# Mutating a minibinder against a Streptomyces DUF2087 protein

The target was a DUF2087 domain-containing protein from Streptomyces.

Target sequence: MLWRFSEGEGEMTEKPLTHKQALAAVIQALGGTWDTERAVLALRVAGYRPADDEAAGKEARRNLRELAQDGVIVRPDPDQAVYRPA

Starting binder sequence: QFSLEDFTDEVIDELAEEVGADDAAREFLRDILKAARAKGQFNKDYIRNGLHFASLVARVTGGDSPNANAFKKIFDILYEKLQ

All structures and binding effects described here were predicted by computation, and none was measured experimentally.

## Mutant 1

The binder received aspartate in place of Ala35, lysine in place of Arg59 and aspartate in place of Val60, and ranked worse than the starting sequence. Ala35, on helix 2, had grazed the target's Arg38. On helix 3, Arg59 and Val60 had rested against target Leu17, with Val60 also reaching Ala46. The mutant could not be placed reliably, so any new contacts were unknown.

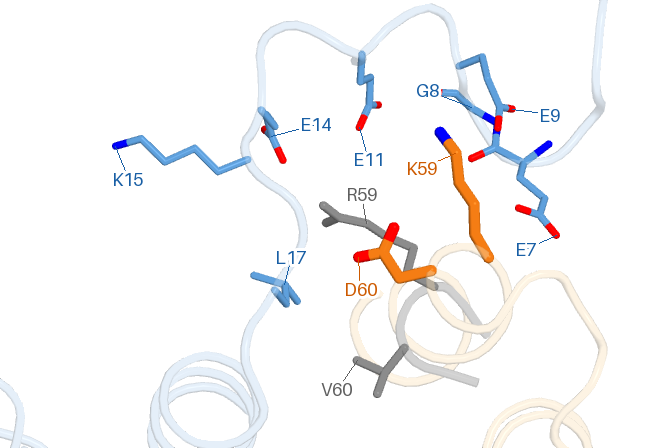
Asp60 and Lys59 are overlaid on the parent's pose near target Glu14, Lys15 and Leu17, with old side chains gray, new ones orange and target residues blue. Dashes in these pictures mark polar contacts in a single prediction; the text counts only contacts that most of the models share.

## Mutant 2

Alanine in place of Asn67, on binder helix 4, was predicted to be deleterious. The asparagine had only brushed the target's Val45, and so marginal a contact did not explain why the mutant lacked a dependable pose.

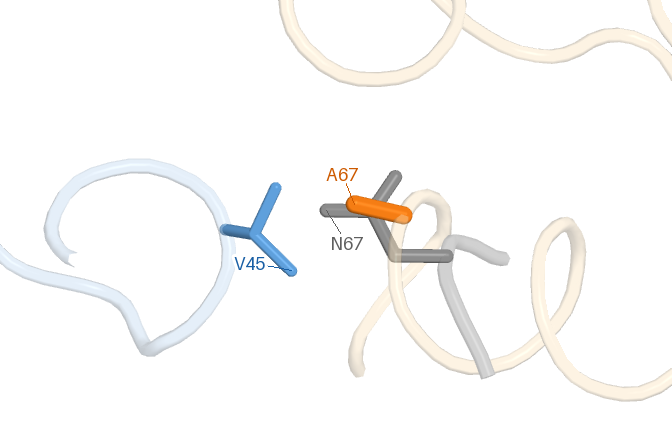
Alanine in place of Asn67 is overlaid on the parent's pose beside target Val45.

## Mutant 3

With tyrosine in place of Val60, the binder was predicted to bind worse. Valine had fitted against the target's Leu17 and Ala46. A large aromatic ring may have been hard to accommodate there, although no trustworthy complex emerged to show a clash.

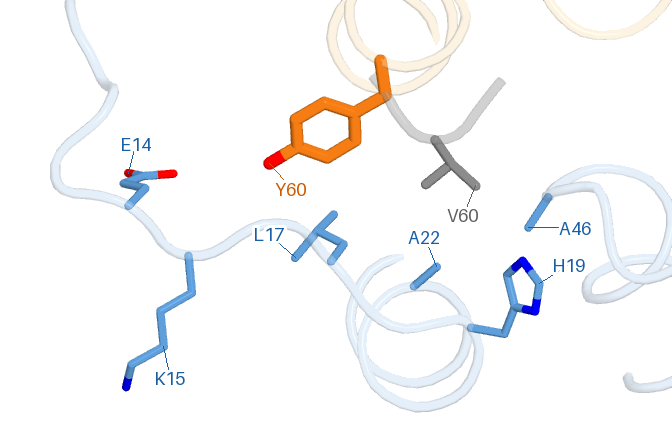
Tyrosine in place of Val60 is superposed on the parent's pose near target Lys15, Leu17 and Ala46.

## Mutant 4

This mutant combined isoleucine in place of Phe28, arginine in place of Asp31, leucine in place of Ile32 and leucine in place of Phe71. It ranked worse, and its position on the target was uncertain.

Binder Phe28, on helix 2, had occupied a hydrophobic patch formed by the target's Val26, Leu30, Trp34, Leu41, Ala42 and Val45. Asp31 had formed a salt bridge with target Arg38, while Ile32 and Phe71 had touched target Leu30 and Val45, respectively. Losing the central ring and setting arginine against arginine were both plausible causes.

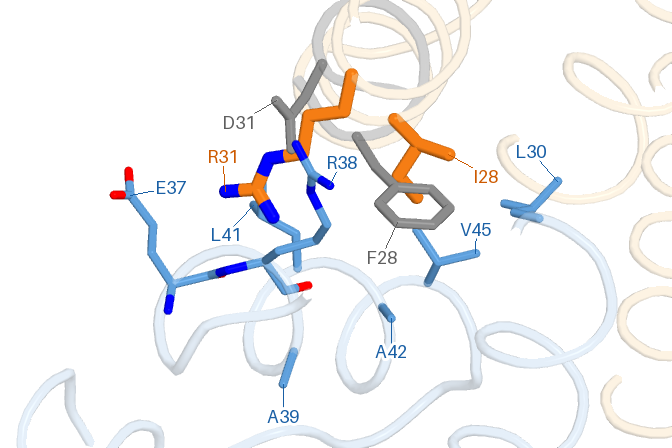
Ile28 and Arg31 are overlaid on the parent's pose near target Leu30, Arg38, Leu41 and Val45.

## Mutant 5

Aspartate in place of Ala24, aspartate in place of Ala35 and alanine in place of Asn67 together ranked far better, and this became the parent sequence.

On helix 2, Asp24 kept alanine's packing against the target's Arg44 and added a salt bridge. Asp35 formed another with target Arg38 and hydrogen-bonded to the backbone of Thr33. Ala67 settled against target Val45. The pose shifted as well: binder Tyr46, Phe53 and Val57 gained contacts with target Leu30, Ala25 and Ala46, respectively, while binder Phe28 left Val26 and Leu30, and binder Leu56 left Ala25.

Pairing carboxylates with the arginines probably helped, particularly since Ala67 alone had ranked worse, but neither aspartate was tested by itself.

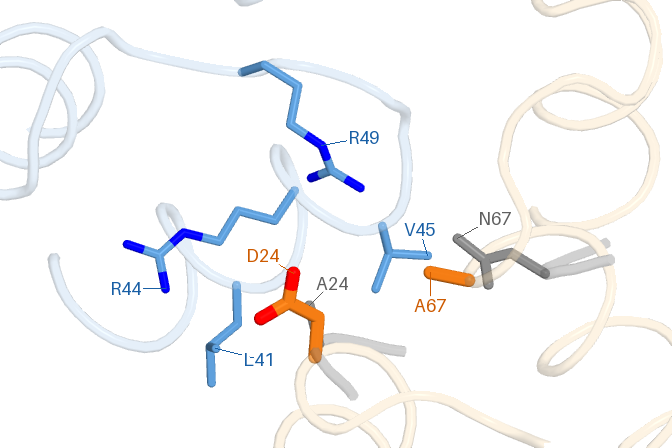
Aspartate in place of Ala24 and alanine in place of Asn67 are shown with target Leu41, Arg44 and Val45.

## Mutant 6

Predicted binding was far worse with tryptophan in place of Asp24, valine in place of Phe28, leucine in place of Asp35 and leucine in place of Phe53. No reliable pose was found. The mutations removed the charges facing target Arg44 and Arg38, shrank the side chain on the hydrophobic patch, and took away the helix 3 ring that had covered target Ala25 and Val26. Any of these losses could have mattered.

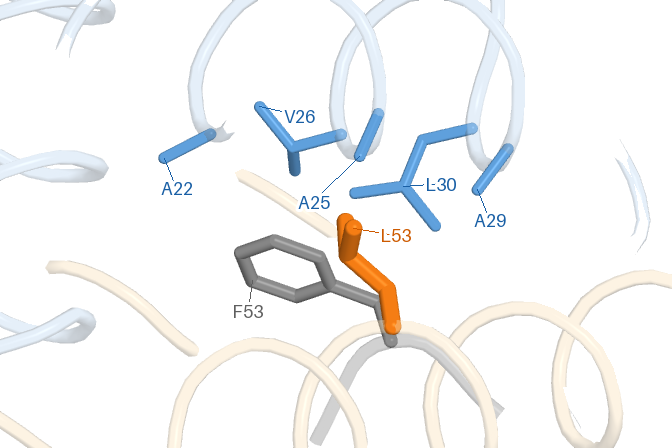
Leucine in place of Phe53 is overlaid on the parent's pose near target Ala25 and Val26.

## Mutant 7

The binder took isoleucine in place of Asp31, asparagine in place of Ile32, lysine in place of Arg59 and aspartate in place of Val60. It was predicted to bind better and became the parent sequence.

Ile31 traded a salt bridge with the target's Arg38 for packing against it, while Asn32 hydrogen-bonded to that arginine and stayed against target Leu30. Lys59 paired with target Glu14, where arginine had made no lasting contact. Asp60 lay against target Pro16 and Leu17, which valine had only skimmed in this pose, and hydrogen-bonded to the Leu17 backbone, a natural partner for a carboxylate. Binder Lys39 also reached target Gly32.

Lys59 and Asp60 had both been in mutant 1, so their value may have depended on the shifted pose or the accompanying mutations.

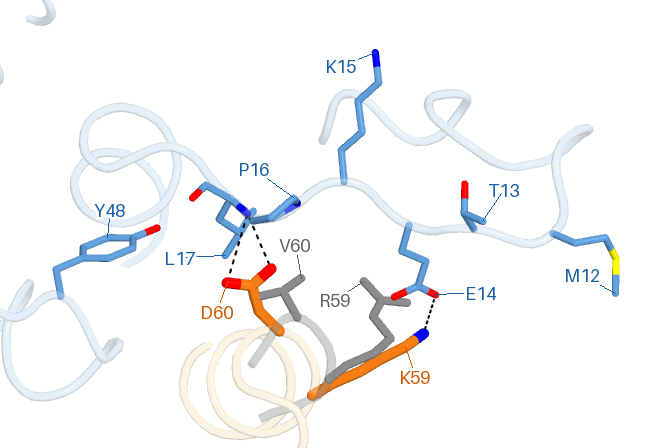
Aspartate in place of Val60 and lysine in place of Arg59 are shown with target Glu14, Pro16 and Leu17.

## Mutant 8

Arginine in place of Phe28 was predicted to be strongly deleterious, leaving no convincing complex. The ring had been lodged against the target's Trp34, Leu41, Ala42 and Val45. A charged side chain would be costly to bury there, and this single mutation suggested that the interface depended heavily on the phenylalanine.

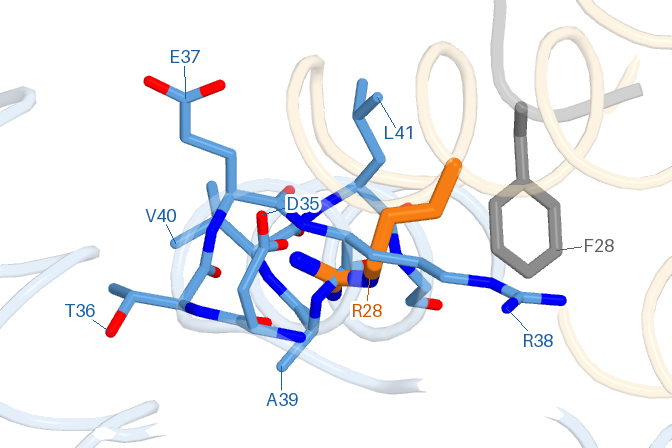
Arginine in place of Phe28 is superposed on the parent's pose near target Arg38, Leu41 and Ala42.

## Mutant 9

A mutant with tyrosine in place of Glu27, glutamine in place of Asp35 and arginine in place of Tyr46 ranked far worse. In the parent, Glu27 had leaned on target Leu41, Asp35 had paired with target Arg38, and Tyr46, on helix 3, had covered target Leu30. The new pose was unreliable, but neutralizing a salt bridge and putting a charge beside a leucine could each have contributed.

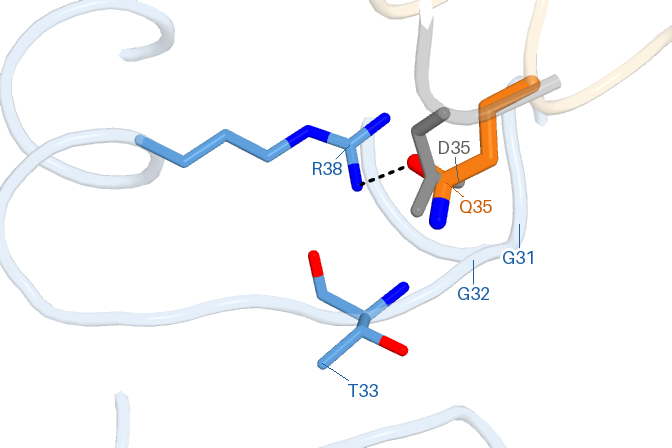
Glutamine in place of Asp35 is shown with target Gly32, Thr33 and Arg38.

## Mutant 10

With tyrosine in place of Phe28, tryptophan in place of Asp35 and leucine in place of Asp60, the binder was predicted to bind far worse and could not be positioned with confidence. Tyrosine brought a hydroxyl to the hydrophobic patch. The other two side chains could not reproduce the salt bridge to target Arg38 or the hydrogen bond to the backbone of target Leu17. Their separate effects remained unresolved.

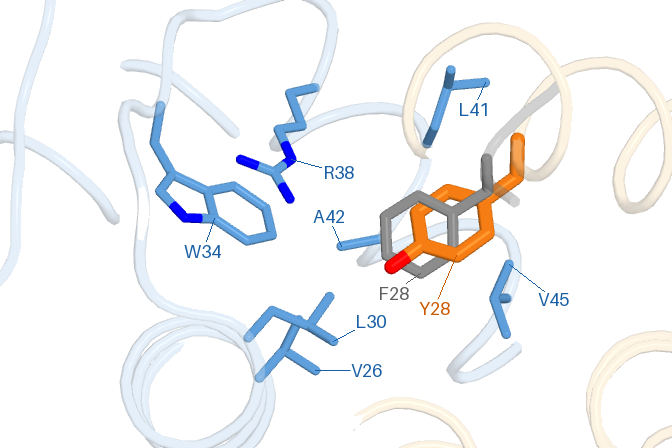
Tyrosine in place of Phe28 is shown with target Val26, Leu30, Trp34, Leu41 and Val45.

## Mutant 11

Tyrosine in place of Leu56, on binder helix 3, ranked far worse. Both side chains lay against the target's Leu17, so the contacts did not account for the difference. The longer, more polar tyrosine may simply have fitted less well.

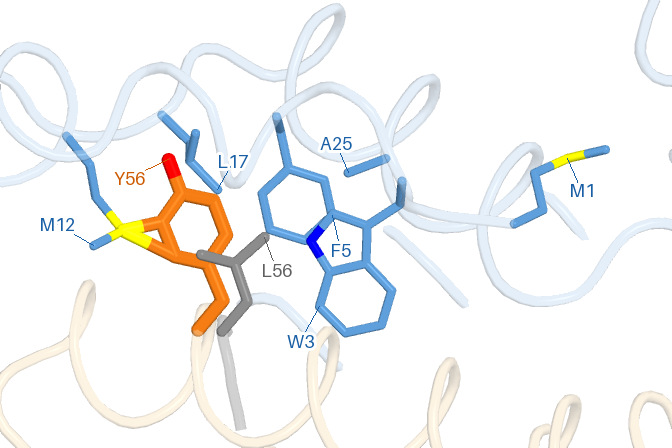
Tyrosine in place of Leu56 is shown with target Trp3, Phe5, Leu17 and Ala25.

## Mutant 12

Putting aspartate in place of Asn32 made predicted binding far worse, with no dependable pose. Asparagine had hydrogen-bonded to the target's Arg38, so an acid might have seemed a good match. However, it had also packed against target Leu30, as isoleucine had before it. The position probably tolerated neutral side chains better than a partly buried charge close to binder Asp35.

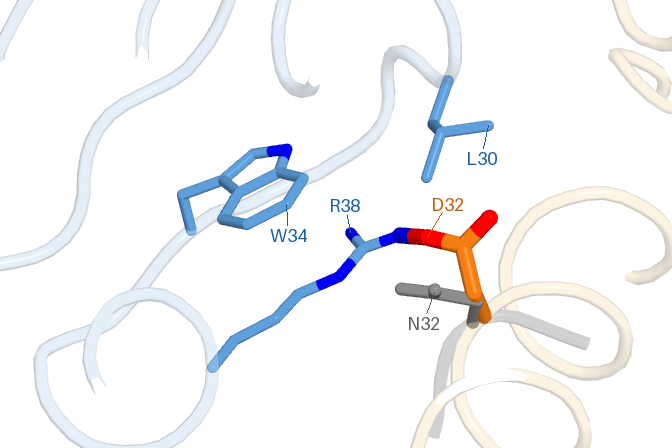
Aspartate in place of Asn32 is shown with target Leu30, Trp34 and Arg38.

## Mutant 13

Phenylalanine in place of Tyr46, serine in place of His52, methionine in place of Phe53 and glycine in place of Ala67 together ranked far worse.

Phe46 still touched target Leu30, and neither residue at binder position 52 made a persistent contact. Met53 lay on target Val26, Ala29 and Leu30, whereas the ring had covered Ala25 and Val26. Gly67 nearly lost target Val45. Binder Asn49 gave up its hydrogen bond to the backbone of target Ala29, although binder Ser65 gained one to Gly47 and binder Phe28 reached Leu30. The rearranged packing, or glycine's tendency to weaken helices, may have outweighed those gains.

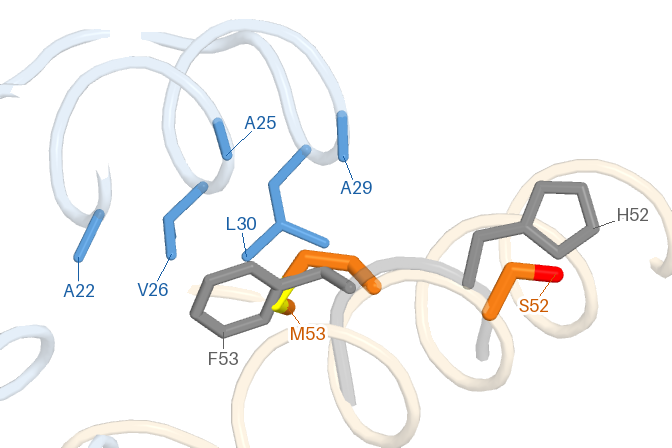
Methionine in place of Phe53 and serine in place of His52 are shown with target Ala25, Val26, Ala29 and Leu30.

## Mutant 14

Leucine in place of Phe71, on binder helix 4, was predicted to be strongly beneficial, and this mutant became the parent sequence. The phenylalanine no longer had a consistent target contact, whereas leucine packed against Val45. Binder Phe28 also moved off target Trp34 and onto Leu30. The smaller side chain probably let the helices seat more snugly around Val45. In mutant 4, the same mutation had come with an earlier parent and the loss of Phe28, either of which could have hidden its benefit.

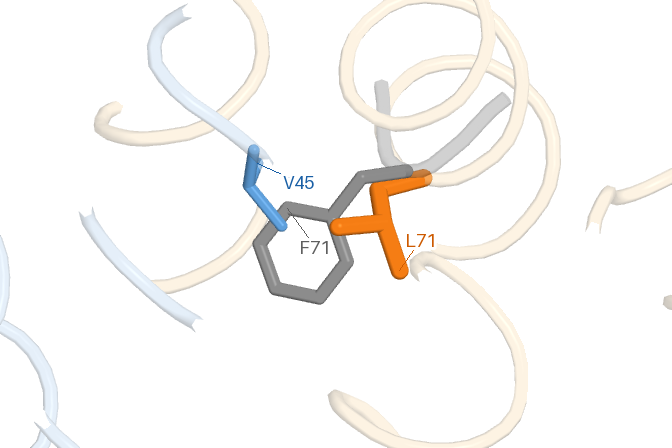
Leucine in place of Phe71 is shown with target Val45.

## Mutant 15

The binder ranked worse with valine in place of Leu29. Neither side chain at this helix 2 position engaged the target steadily. The effect was presumably indirect, as valine is smaller and less favorable in a helix.

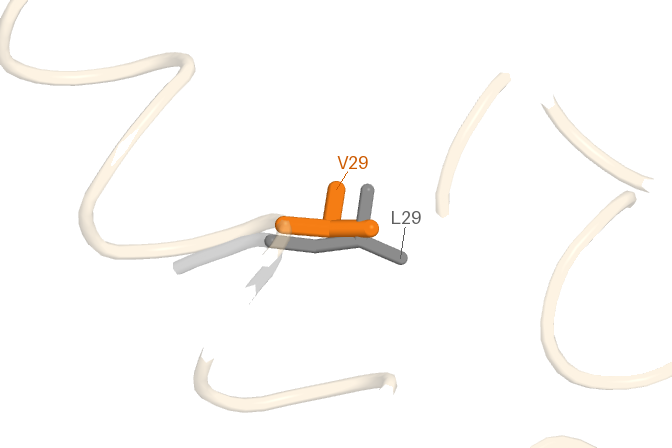
Valine in place of Leu29 is shown, with no target residue close enough to draw.

## Mutant 16

Glutamine in place of Phe28 was predicted to bind far worse and gave no credible pose. In this parent, the ring had contacted the target's Val26, Leu30, Leu41, Ala42 and Val45. Since a neutral amide fared poorly just as arginine had, the position appeared to need hydrophobic bulk.

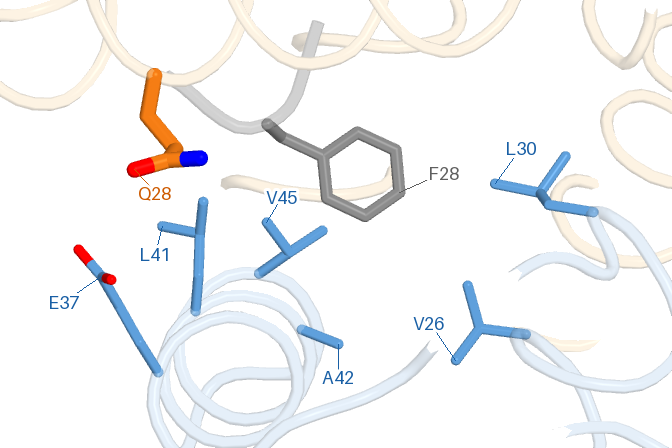
Glutamine in place of Phe28 is overlaid on the parent's pose among target Val26, Leu30, Leu41, Ala42 and Val45.

## Mutant 17

This mutant carried isoleucine in place of Tyr46, tryptophan in place of His52, methionine in place of Phe53 and threonine in place of Ser65. It ranked far worse, and its pose was doubtful.

Tyr46 had packed against target Leu30, His52 against target Phe5, and Phe53 against target Ala25 and Val26. Ser65, in a loop, had hydrogen-bonded to the backbone of target Val45. Every mutant lacking Phe53 ranked far worse, but each also carried other mutations.

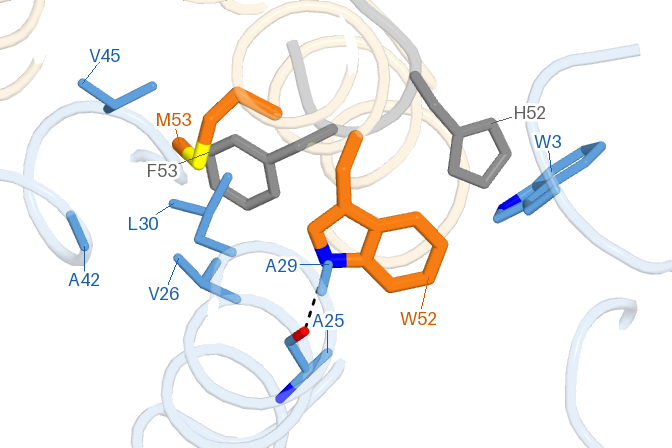
Methionine in place of Phe53 and tryptophan in place of His52 are shown with target Trp3, Ala25, Val26 and Ala29.

## Mutant 18

Arginine in place of Gln41, in a binder loop, was predicted to be neutral, and the parent sequence was kept. Glutamine had just brushed the target's Leu30 and Gly32. Arginine hydrogen-bonded to the Leu30 backbone and lay against Gly31, but binder Lys39 lost its contact with target Gly32. The gain and loss may have cancelled.

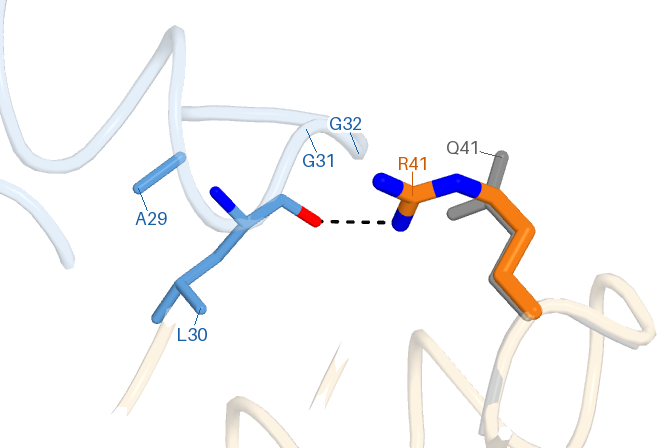
Arginine in place of Gln41 is shown with target Leu30, Gly31 and Gly32.

## The final design

Mutant 14 was the best overall, ranking far better than the start and giving a confidently predicted interface. It carried Asp24, Asp35 and Ala67 from mutant 5, Ile31, Asn32, Lys59 and Asp60 from mutant 7, and its own Leu71.

Final binder sequence: QFSLEDFTDEVIDELAEEVGADDDAREFLRINLKDARAKGQFNKDYIRNGLHFASLVAKDTGGDSPAANALKKIFDILYEKLQ

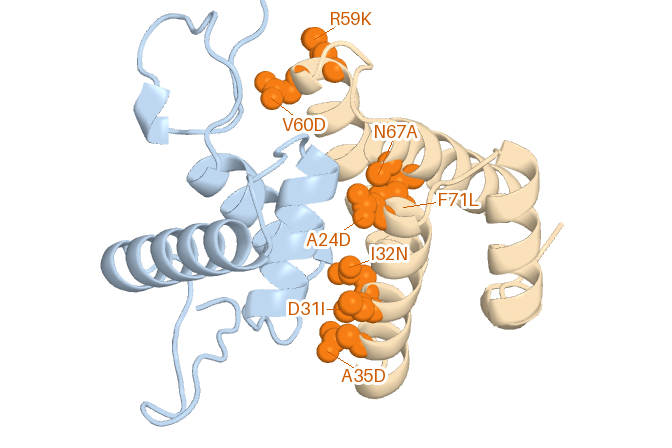
The final complex has the target in pale blue, the binder in pale orange and the side chains that differ from the start as orange spheres.

## What this target wants from a binder

The predictions favored a hydrophobic center, with binder Phe28 on the target's Val26, Leu30, Leu41, Ala42 and Val45. Binder Leu71 and Ala67 closed around Val45, with leucine clearly preferred to phenylalanine at 71. On helix 3, Tyr46, Phe53 and Leu56 covered target Leu30, Ala25 and Val26, and Leu17, respectively.

Around that center, the favored designs paired binder Asp24 and Asp35 with target Arg44 and Arg38, and set neutral Ile31 and Asn32 against Arg38. Binder Asn49, Asp60 and Ser65 hydrogen-bonded to the target backbone at Ala29, Leu17 and Val45. Support for these residues came mostly from grouped mutations, and the salt bridge made by binder Lys59 did not persist in the final model.

The predictions argued against polar or charged replacements for binder Phe28, aspartate at 32, tyrosine at 56 or 60, and valine at 29. They also favored judging each mutation in context, since several that ranked worse in one combination ended up in the best design.